# Antibody Fv designs against a maltogenic amylase-like C-terminal domain

The target was a maltogenic amylase-like C-terminal domain-containing protein from Bacillales.

Target sequence: MFYYYKKLIELRKQNEIIVYGTYELILEDDEEIYAFTRTLGEDKVLVICNFTNNSPTFNLPKDIDFTSTELLISNYETKQNEDISKIVLKPYEARVYRLKK

Starting Fv, numbered sequentially along each chain: VH: EVQLQESGPSLVKPSQTLSLTCSVTGDSIYFKLWSWIRKFPGNKLEYMGYIALFGITYYHPSLKSRISITRDTSKNQYYLQLNSVTTEDTATYYCASPSLTVWGAGTTVTVSS VL: DIVLTQSPATLSVTPGDSVSLSCRASQSVLYFLHWYQQKSHESPRLLIKYADELNSGIPSRFSGSGSGTDFTLSINSVETEDFGMYFCQQDLSMPYTFGGGTKLEIK

All structures, and every call on whether binding rose, fell or held, came from computation rather than measurement.

Mutant 1. Light Y96->W changed a CDR-L3 tyrosine that only grazed target Y76, K90 and P91. In the model, the swap made the binder stickier toward the target. The tryptophan rested against target Y76 and P91, probably because its broader ring spanned a gap the tyrosine had left. This mutant became the baseline.

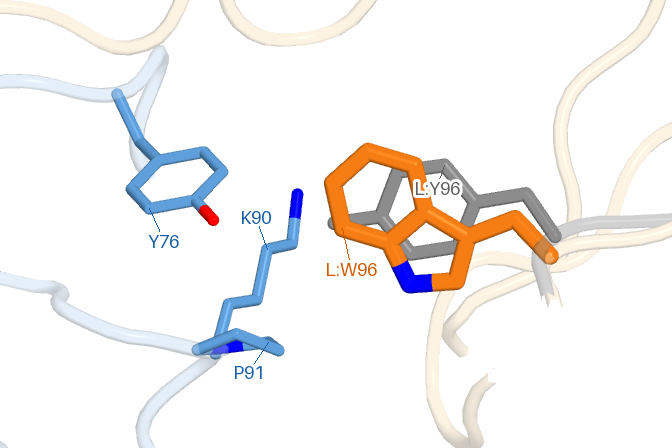
Light Y96->W beside target Y76, K90 and P91, with the old side chain gray, the new one orange and target residues blue. In every panel, a dashed line is a polar contact in that particular model; the description keeps to bonds found in a majority of the models.

Mutant 2. Heavy Y50->R replaced a CDR-H2 residue that hydrogen-bonded to target N53 and lay against target P91. When it was introduced into the baseline, predicted binding was essentially unchanged. Arginine kept the hydrogen bond, but both it and light W96 lost contact with P91, while light L30 and L92 gained packing on target V88 and S55. These shifts may have offset each other, and the baseline stayed.

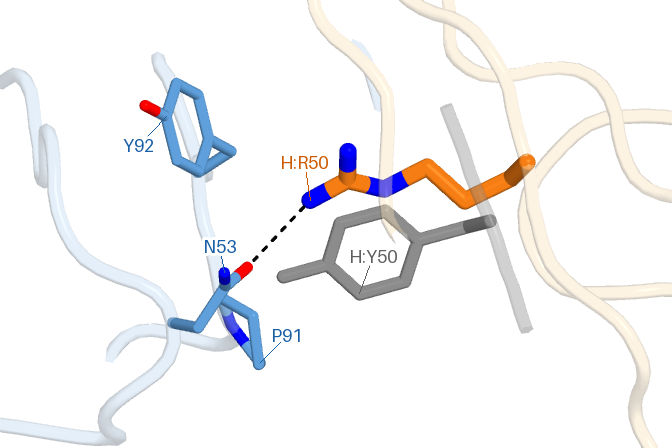
Heavy Y50->R with target N53, P91 and Y92.

Mutant 3. Heavy S28->D altered a CDR-H1 serine that touched target Y3. The computed verdict was probably no real difference in affinity. Aspartate touched the same tyrosine and found no charged partner, so the position seemed indifferent to the added charge. The swap was not kept.

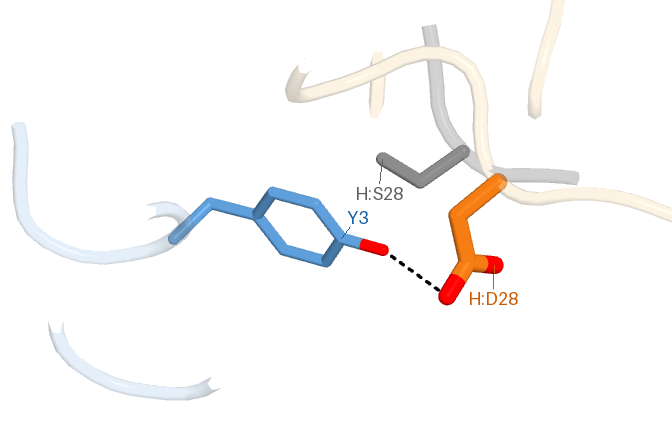
Heavy S28->D with target Y3.

Mutant 4. Light Y50->E replaced a CDR-L2 tyrosine that lay against target E77, T78, K79 and K90 and hydrogen-bonded to K90 and the E77 backbone. For this mutant, predicted binding deteriorated sharply. No reliable bound arrangement emerged, so its contacts could not be read. Despite the nearby lysines, glutamate probably could not stand in for a ring that combined broad packing with hydrogen bonding, and target E77 may have repelled it. The tyrosine stayed.

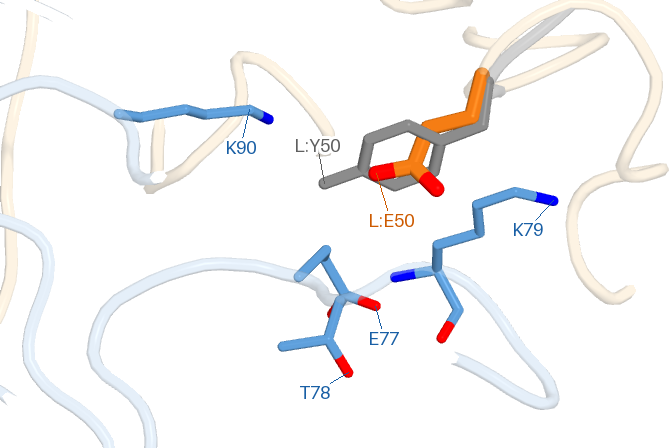
Light Y50->E laid onto the earlier design's pose, with target E77, T78, K79 and K90.

Mutant 5. Heavy A52->T + heavy L53->F changed adjacent CDR-H2 residues, neither of which had lasting contact with the target. The model suggested that the pair enhanced recognition. The threonine hydrogen-bonded to target N75, and the phenylalanine settled against target C49, N75, Y92 and A94, a largely nonpolar patch suited to an aromatic ring. Heavy L33 also gained a backbone-to-backbone hydrogen bond with N75, and heavy F31 and light L30 gained packing on target S74 and V88. Target E77 lost its salt bridge to light K49 and its packing with light Y50. The new anchoring around N75 apparently outweighed those losses, though neither swap could be credited alone. Both joined light W96 in the baseline.

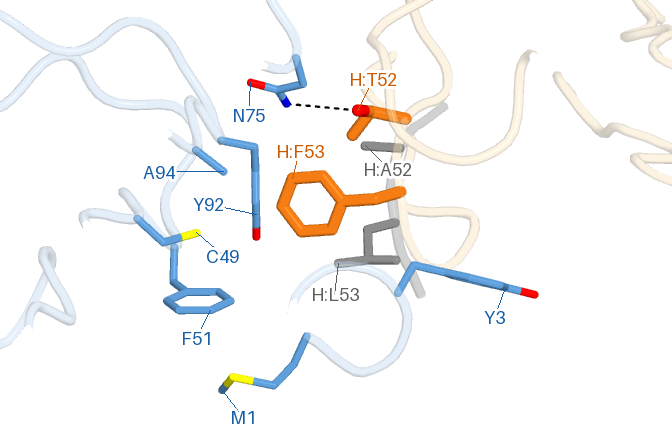
Heavy A52->T + heavy L53->F with target residues including C49, N75, Y92 and A94.

Mutant 6. Heavy L33->K + heavy Y50->F changed a CDR-H1 leucine that touched target Y76 and shared a backbone hydrogen bond with target N75, and the CDR-H2 tyrosine on target P91. The modelled interface was much less stable afterward. Lysine still reached Y76 but lost the backbone bond, and phenylalanine shifted to target Y92. Heavy F31 came away from target S74, N75 and A94, although the light K49 salt bridge returned. A partly buried charge may have unsettled CDR-H1, but the two swaps were not separated. Both were dropped.

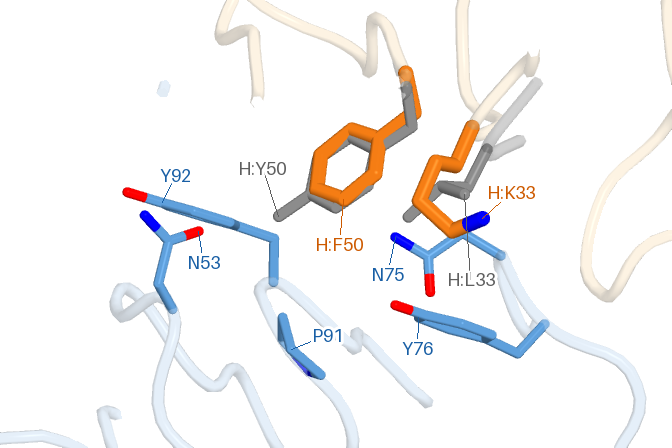
Heavy L33->K + heavy Y50->F with target N53, N75, Y76, P91 and Y92.

Mutant 7. Heavy Y30->F + light F32->W paired a CDR-H1 residue lacking stable target contact with a CDR-L1 residue that sat on target V88 and K90. In the model, they left the binder far less sticky. Heavy F30 remained out of contact, and the tryptophan added target L89 to its neighbors, but heavy L33 and T52 lost their hydrogen bonds to target N75. The bulkier ring may have tilted the Fv, though the heavy swap could also have contributed. Neither was kept.

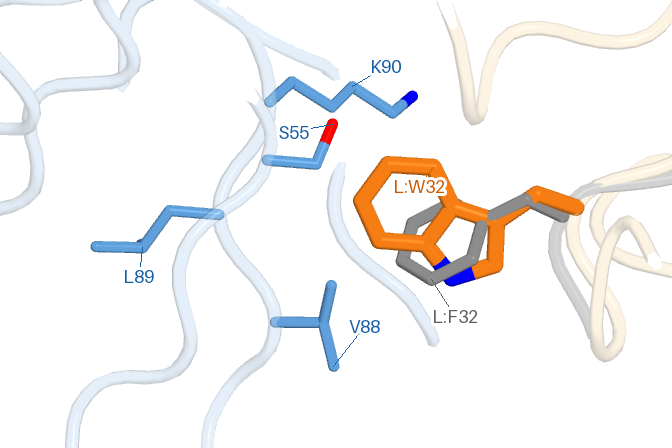
Light F32->W with target S55, V88, L89 and K90.

Mutant 8. Heavy F53->N replaced the ring lying against target C49, N75, Y92 and A94. When it was introduced into the baseline, predicted binding weakened. Asparagine hydrogen-bonded to N75, and heavy Y50 and T52 picked up Y92, but heavy F31 lost target I73, S74 and N75. A polar bond seemed a poor trade for covering the nonpolar patch, and the phenylalanine stayed.

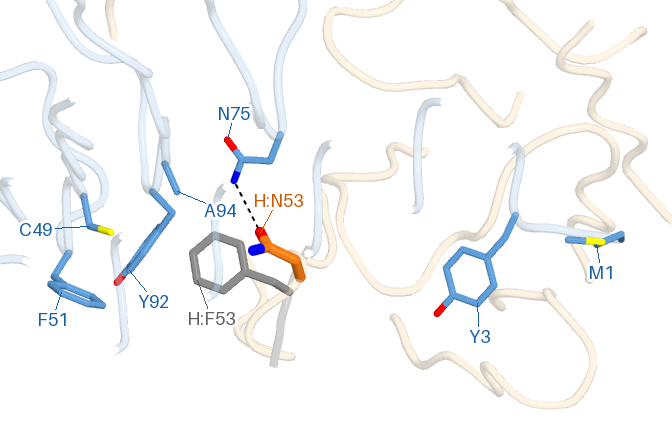
Heavy F53->N with target residues including C49, N75, Y92 and A94.

Mutant 9. Heavy F53->H put a different ring at the same position, where phenylalanine touched target C49, N75, Y92 and A94. The computed verdict was probably a large loss in affinity. Histidine only brushed Y92, and heavy F31 lost target I73, S74 and A94. New contacts from heavy Y50 to Y92 and light Y31 to target E82 did not compensate. The patch apparently needed hydrophobicity as well as a ring, though the contacts did not explain why histidine fared so much worse than asparagine. The baseline stood.

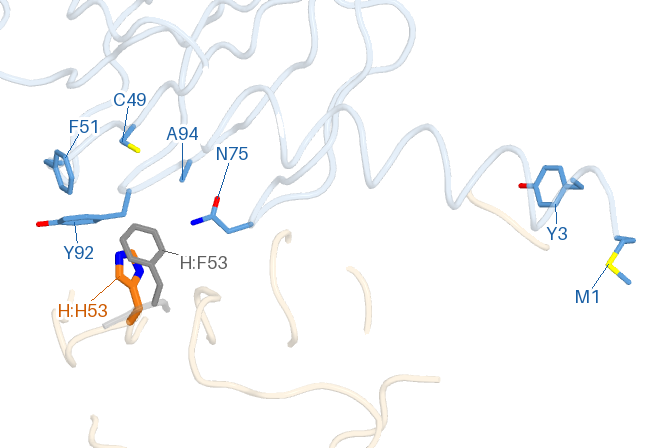
Heavy F53->H with target residues including C49, N75, Y92 and A94.

Mutant 10. Light Y31->L changed a CDR-L1 tyrosine that leaned on target K79. For this mutant, predicted binding deteriorated. Leucine scarcely reached the lysine, and light E53 lost its packing there too. A flat ring was probably the better support for the long lysine side chain, and the swap was dropped.

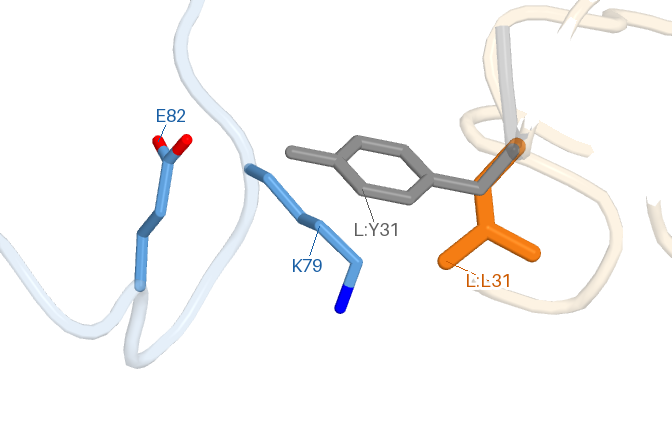
Light Y31->L with target K79 and E82.

Mutant 11. Heavy F31->N + heavy S99->Y replaced the CDR-H1 ring on target I73, S74, N75 and A94, and a CDR-H3 serine that touched target E77 and hydrogen-bonded to its backbone. The model suggested that the pair severely hindered recognition. It gave no trustworthy placement for the binder. Lost packing at heavy 31, crowding at heavy 99, or both could have been responsible. Neither swap was retained.

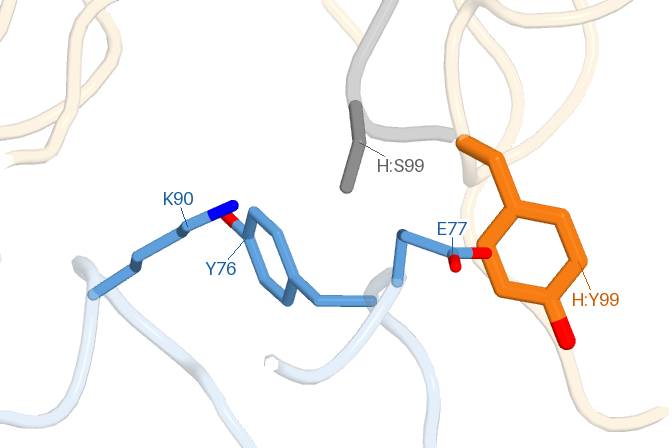
Heavy S99->Y with target Y76, E77 and K90.

Mutant 12. Heavy T101->S trimmed a CDR-H3 threonine that lightly touched target E77. The modelled interface was plausibly as stable as before. Serine hydrogen-bonded to E77, and light K49 regained its salt bridge to the same residue. Such bonds to an exposed carboxylate may have done little more than replace water. The baseline was unchanged.

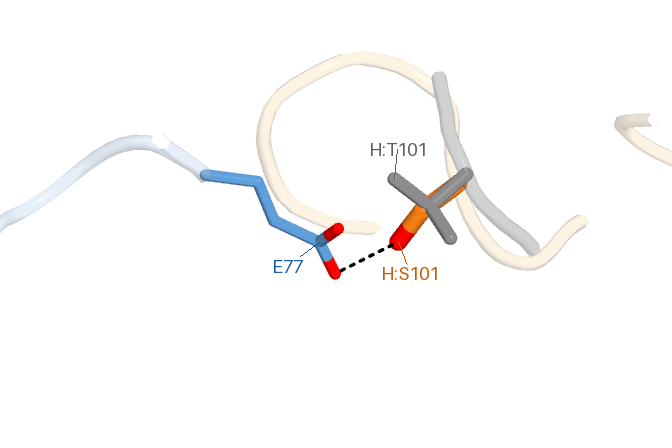
Heavy T101->S with target E77.

Mutant 13. Light F32->Y added a hydroxyl to the ring on target V88 and K90. In the model, this made the binder less sticky. Tyrosine kept both contacts and hydrogen-bonded to the V88 backbone, and heavy Y50 reached target Y92. However, heavy L33 and T52 lost their bonds to target N75, and heavy F53 left target A94. As in mutant 7, a larger residue here may have pulled the heavy chain out of register. The phenylalanine stayed.

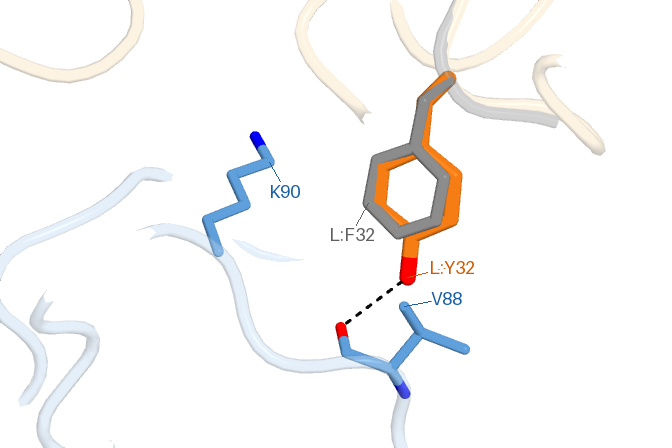
Light F32->Y with target V88 and K90.

Mutant 14. Heavy F53->G + heavy I56->V shrank two CDR-H2 residues, the first touching target C49, N75, Y92 and A94 and the second Y92. When they were introduced into the baseline, predicted binding weakened. Valine still met Y92, but glycine made no lasting contact, and both hydrogen bonds to N75 disappeared. Heavy Y50 and T52 gained Y92, and the light K49 salt bridge returned. Losing the ring was the likelier cause given mutants 8 and 9, although the valine was not tested alone. Both swaps were dropped.

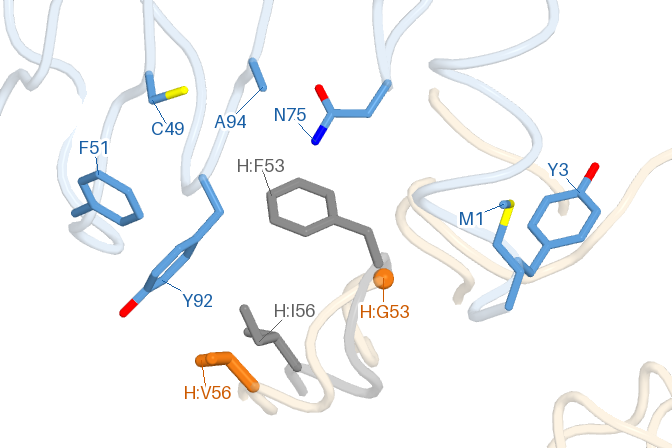
Heavy F53->G + heavy I56->V with target residues including C49, N75, Y92 and A94.

Mutant 15. Heavy S99->A removed the hydroxyl from the serine that touched target E77 and hydrogen-bonded to its backbone. The computed verdict was probably a large loss in affinity. Alanine only grazed target Y76 and K90, and both bonds to target N75 were lost, although light K49 again paired with E77. The small hydroxyl seemed to hold this target loop in place for the rest of the heavy chain. The serine stayed.

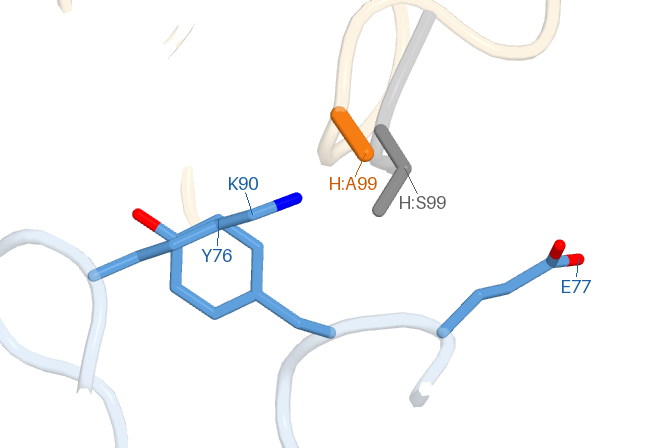
Heavy S99->A with target Y76, E77 and K90.

Mutant 16. Heavy F31->N, this time alone, replaced the ring on target I73, S74, N75 and A94. For this mutant, predicted binding deteriorated. Asparagine barely reached N75, and heavy L33 and T52 lost their bonds to it, despite new packing by heavy Y50 on target Y92 and light Y50 on target E77. The ring probably braced the N75 contacts. The loss was milder than in mutant 11, suggesting that heavy S99->Y had done additional harm there. The swap was not kept.

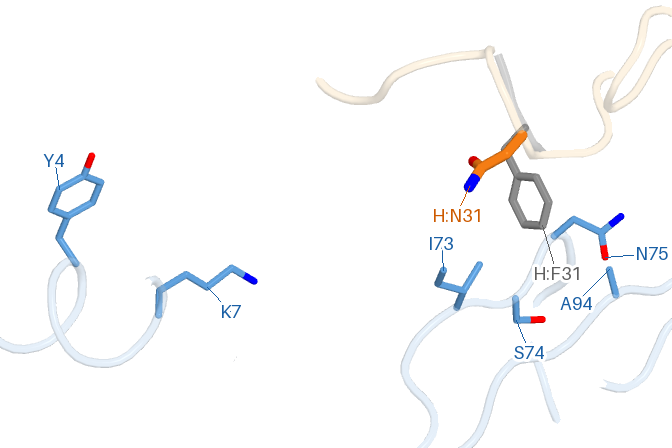
Heavy F31->N with target residues including I73, S74, N75 and A94.

The best design overall was mutant 5, carrying light Y96->W + heavy A52->T + heavy L53->F. It was predicted to bind far better than the starting Fv, with a confidently modelled interface.

Final sequence: VH: EVQLQESGPSLVKPSQTLSLTCSVTGDSIYFKLWSWIRKFPGNKLEYMGYITFFGITYYHPSLKSRISITRDTSKNQYYLQLNSVTTEDTATYYCASPSLTVWGAGTTVTVSS VL: DIVLTQSPATLSVTPGDSVSLSCRASQSVLYFLHWYQQKSHESPRLLIKYADELNSGIPSRFSGSGSGTDFTLSINSVETEDFGMYFCQQDLSMPWTFGGGTKLEIK

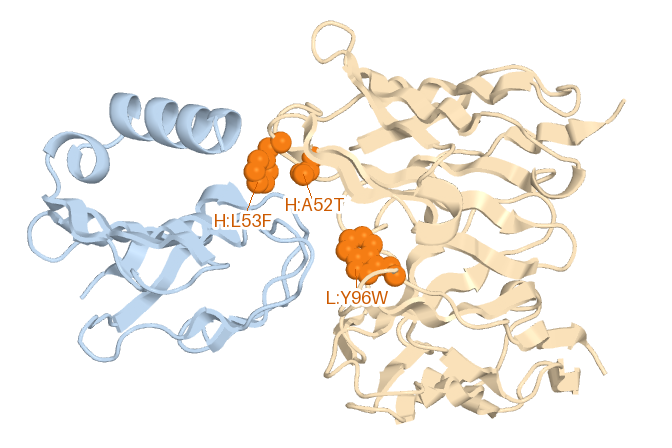
The final complex, with the target pale blue, the binder pale orange and the side chains that differ from the start as orange spheres.

The predictions favored a binder that gripped the target loop from N75 to K79 and covered the nonpolar surface beside it. Phenylalanines suited heavy 31 and 53, over target I73, C49, Y92 and A94, while heavy T52 and the heavy L33 backbone hydrogen-bonded to target N75. Heavy 99 called for a small hydroxyl side chain to bond with the target E77 backbone. On the light chain, the preferred residues were tryptophan at 96 against target Y76 and P91, tyrosines at 31 and 50 along target K79, and phenylalanine at 32 on target V88 and K90. Light E53 and D91 formed salt bridges with K79 and K90 but were never varied.

The predictions argued against polar replacements for heavy F31 or F53, a larger ring at light 32, glutamate at light 50 and removal of the heavy 99 hydroxyl. Heavy 28, 50 and 101 tolerated the single swaps tried. Extra bonds to the target E77 side chain brought no evident benefit, and no mutant that gave up the hydrogen bonds to target N75 was predicted to make up for it elsewhere.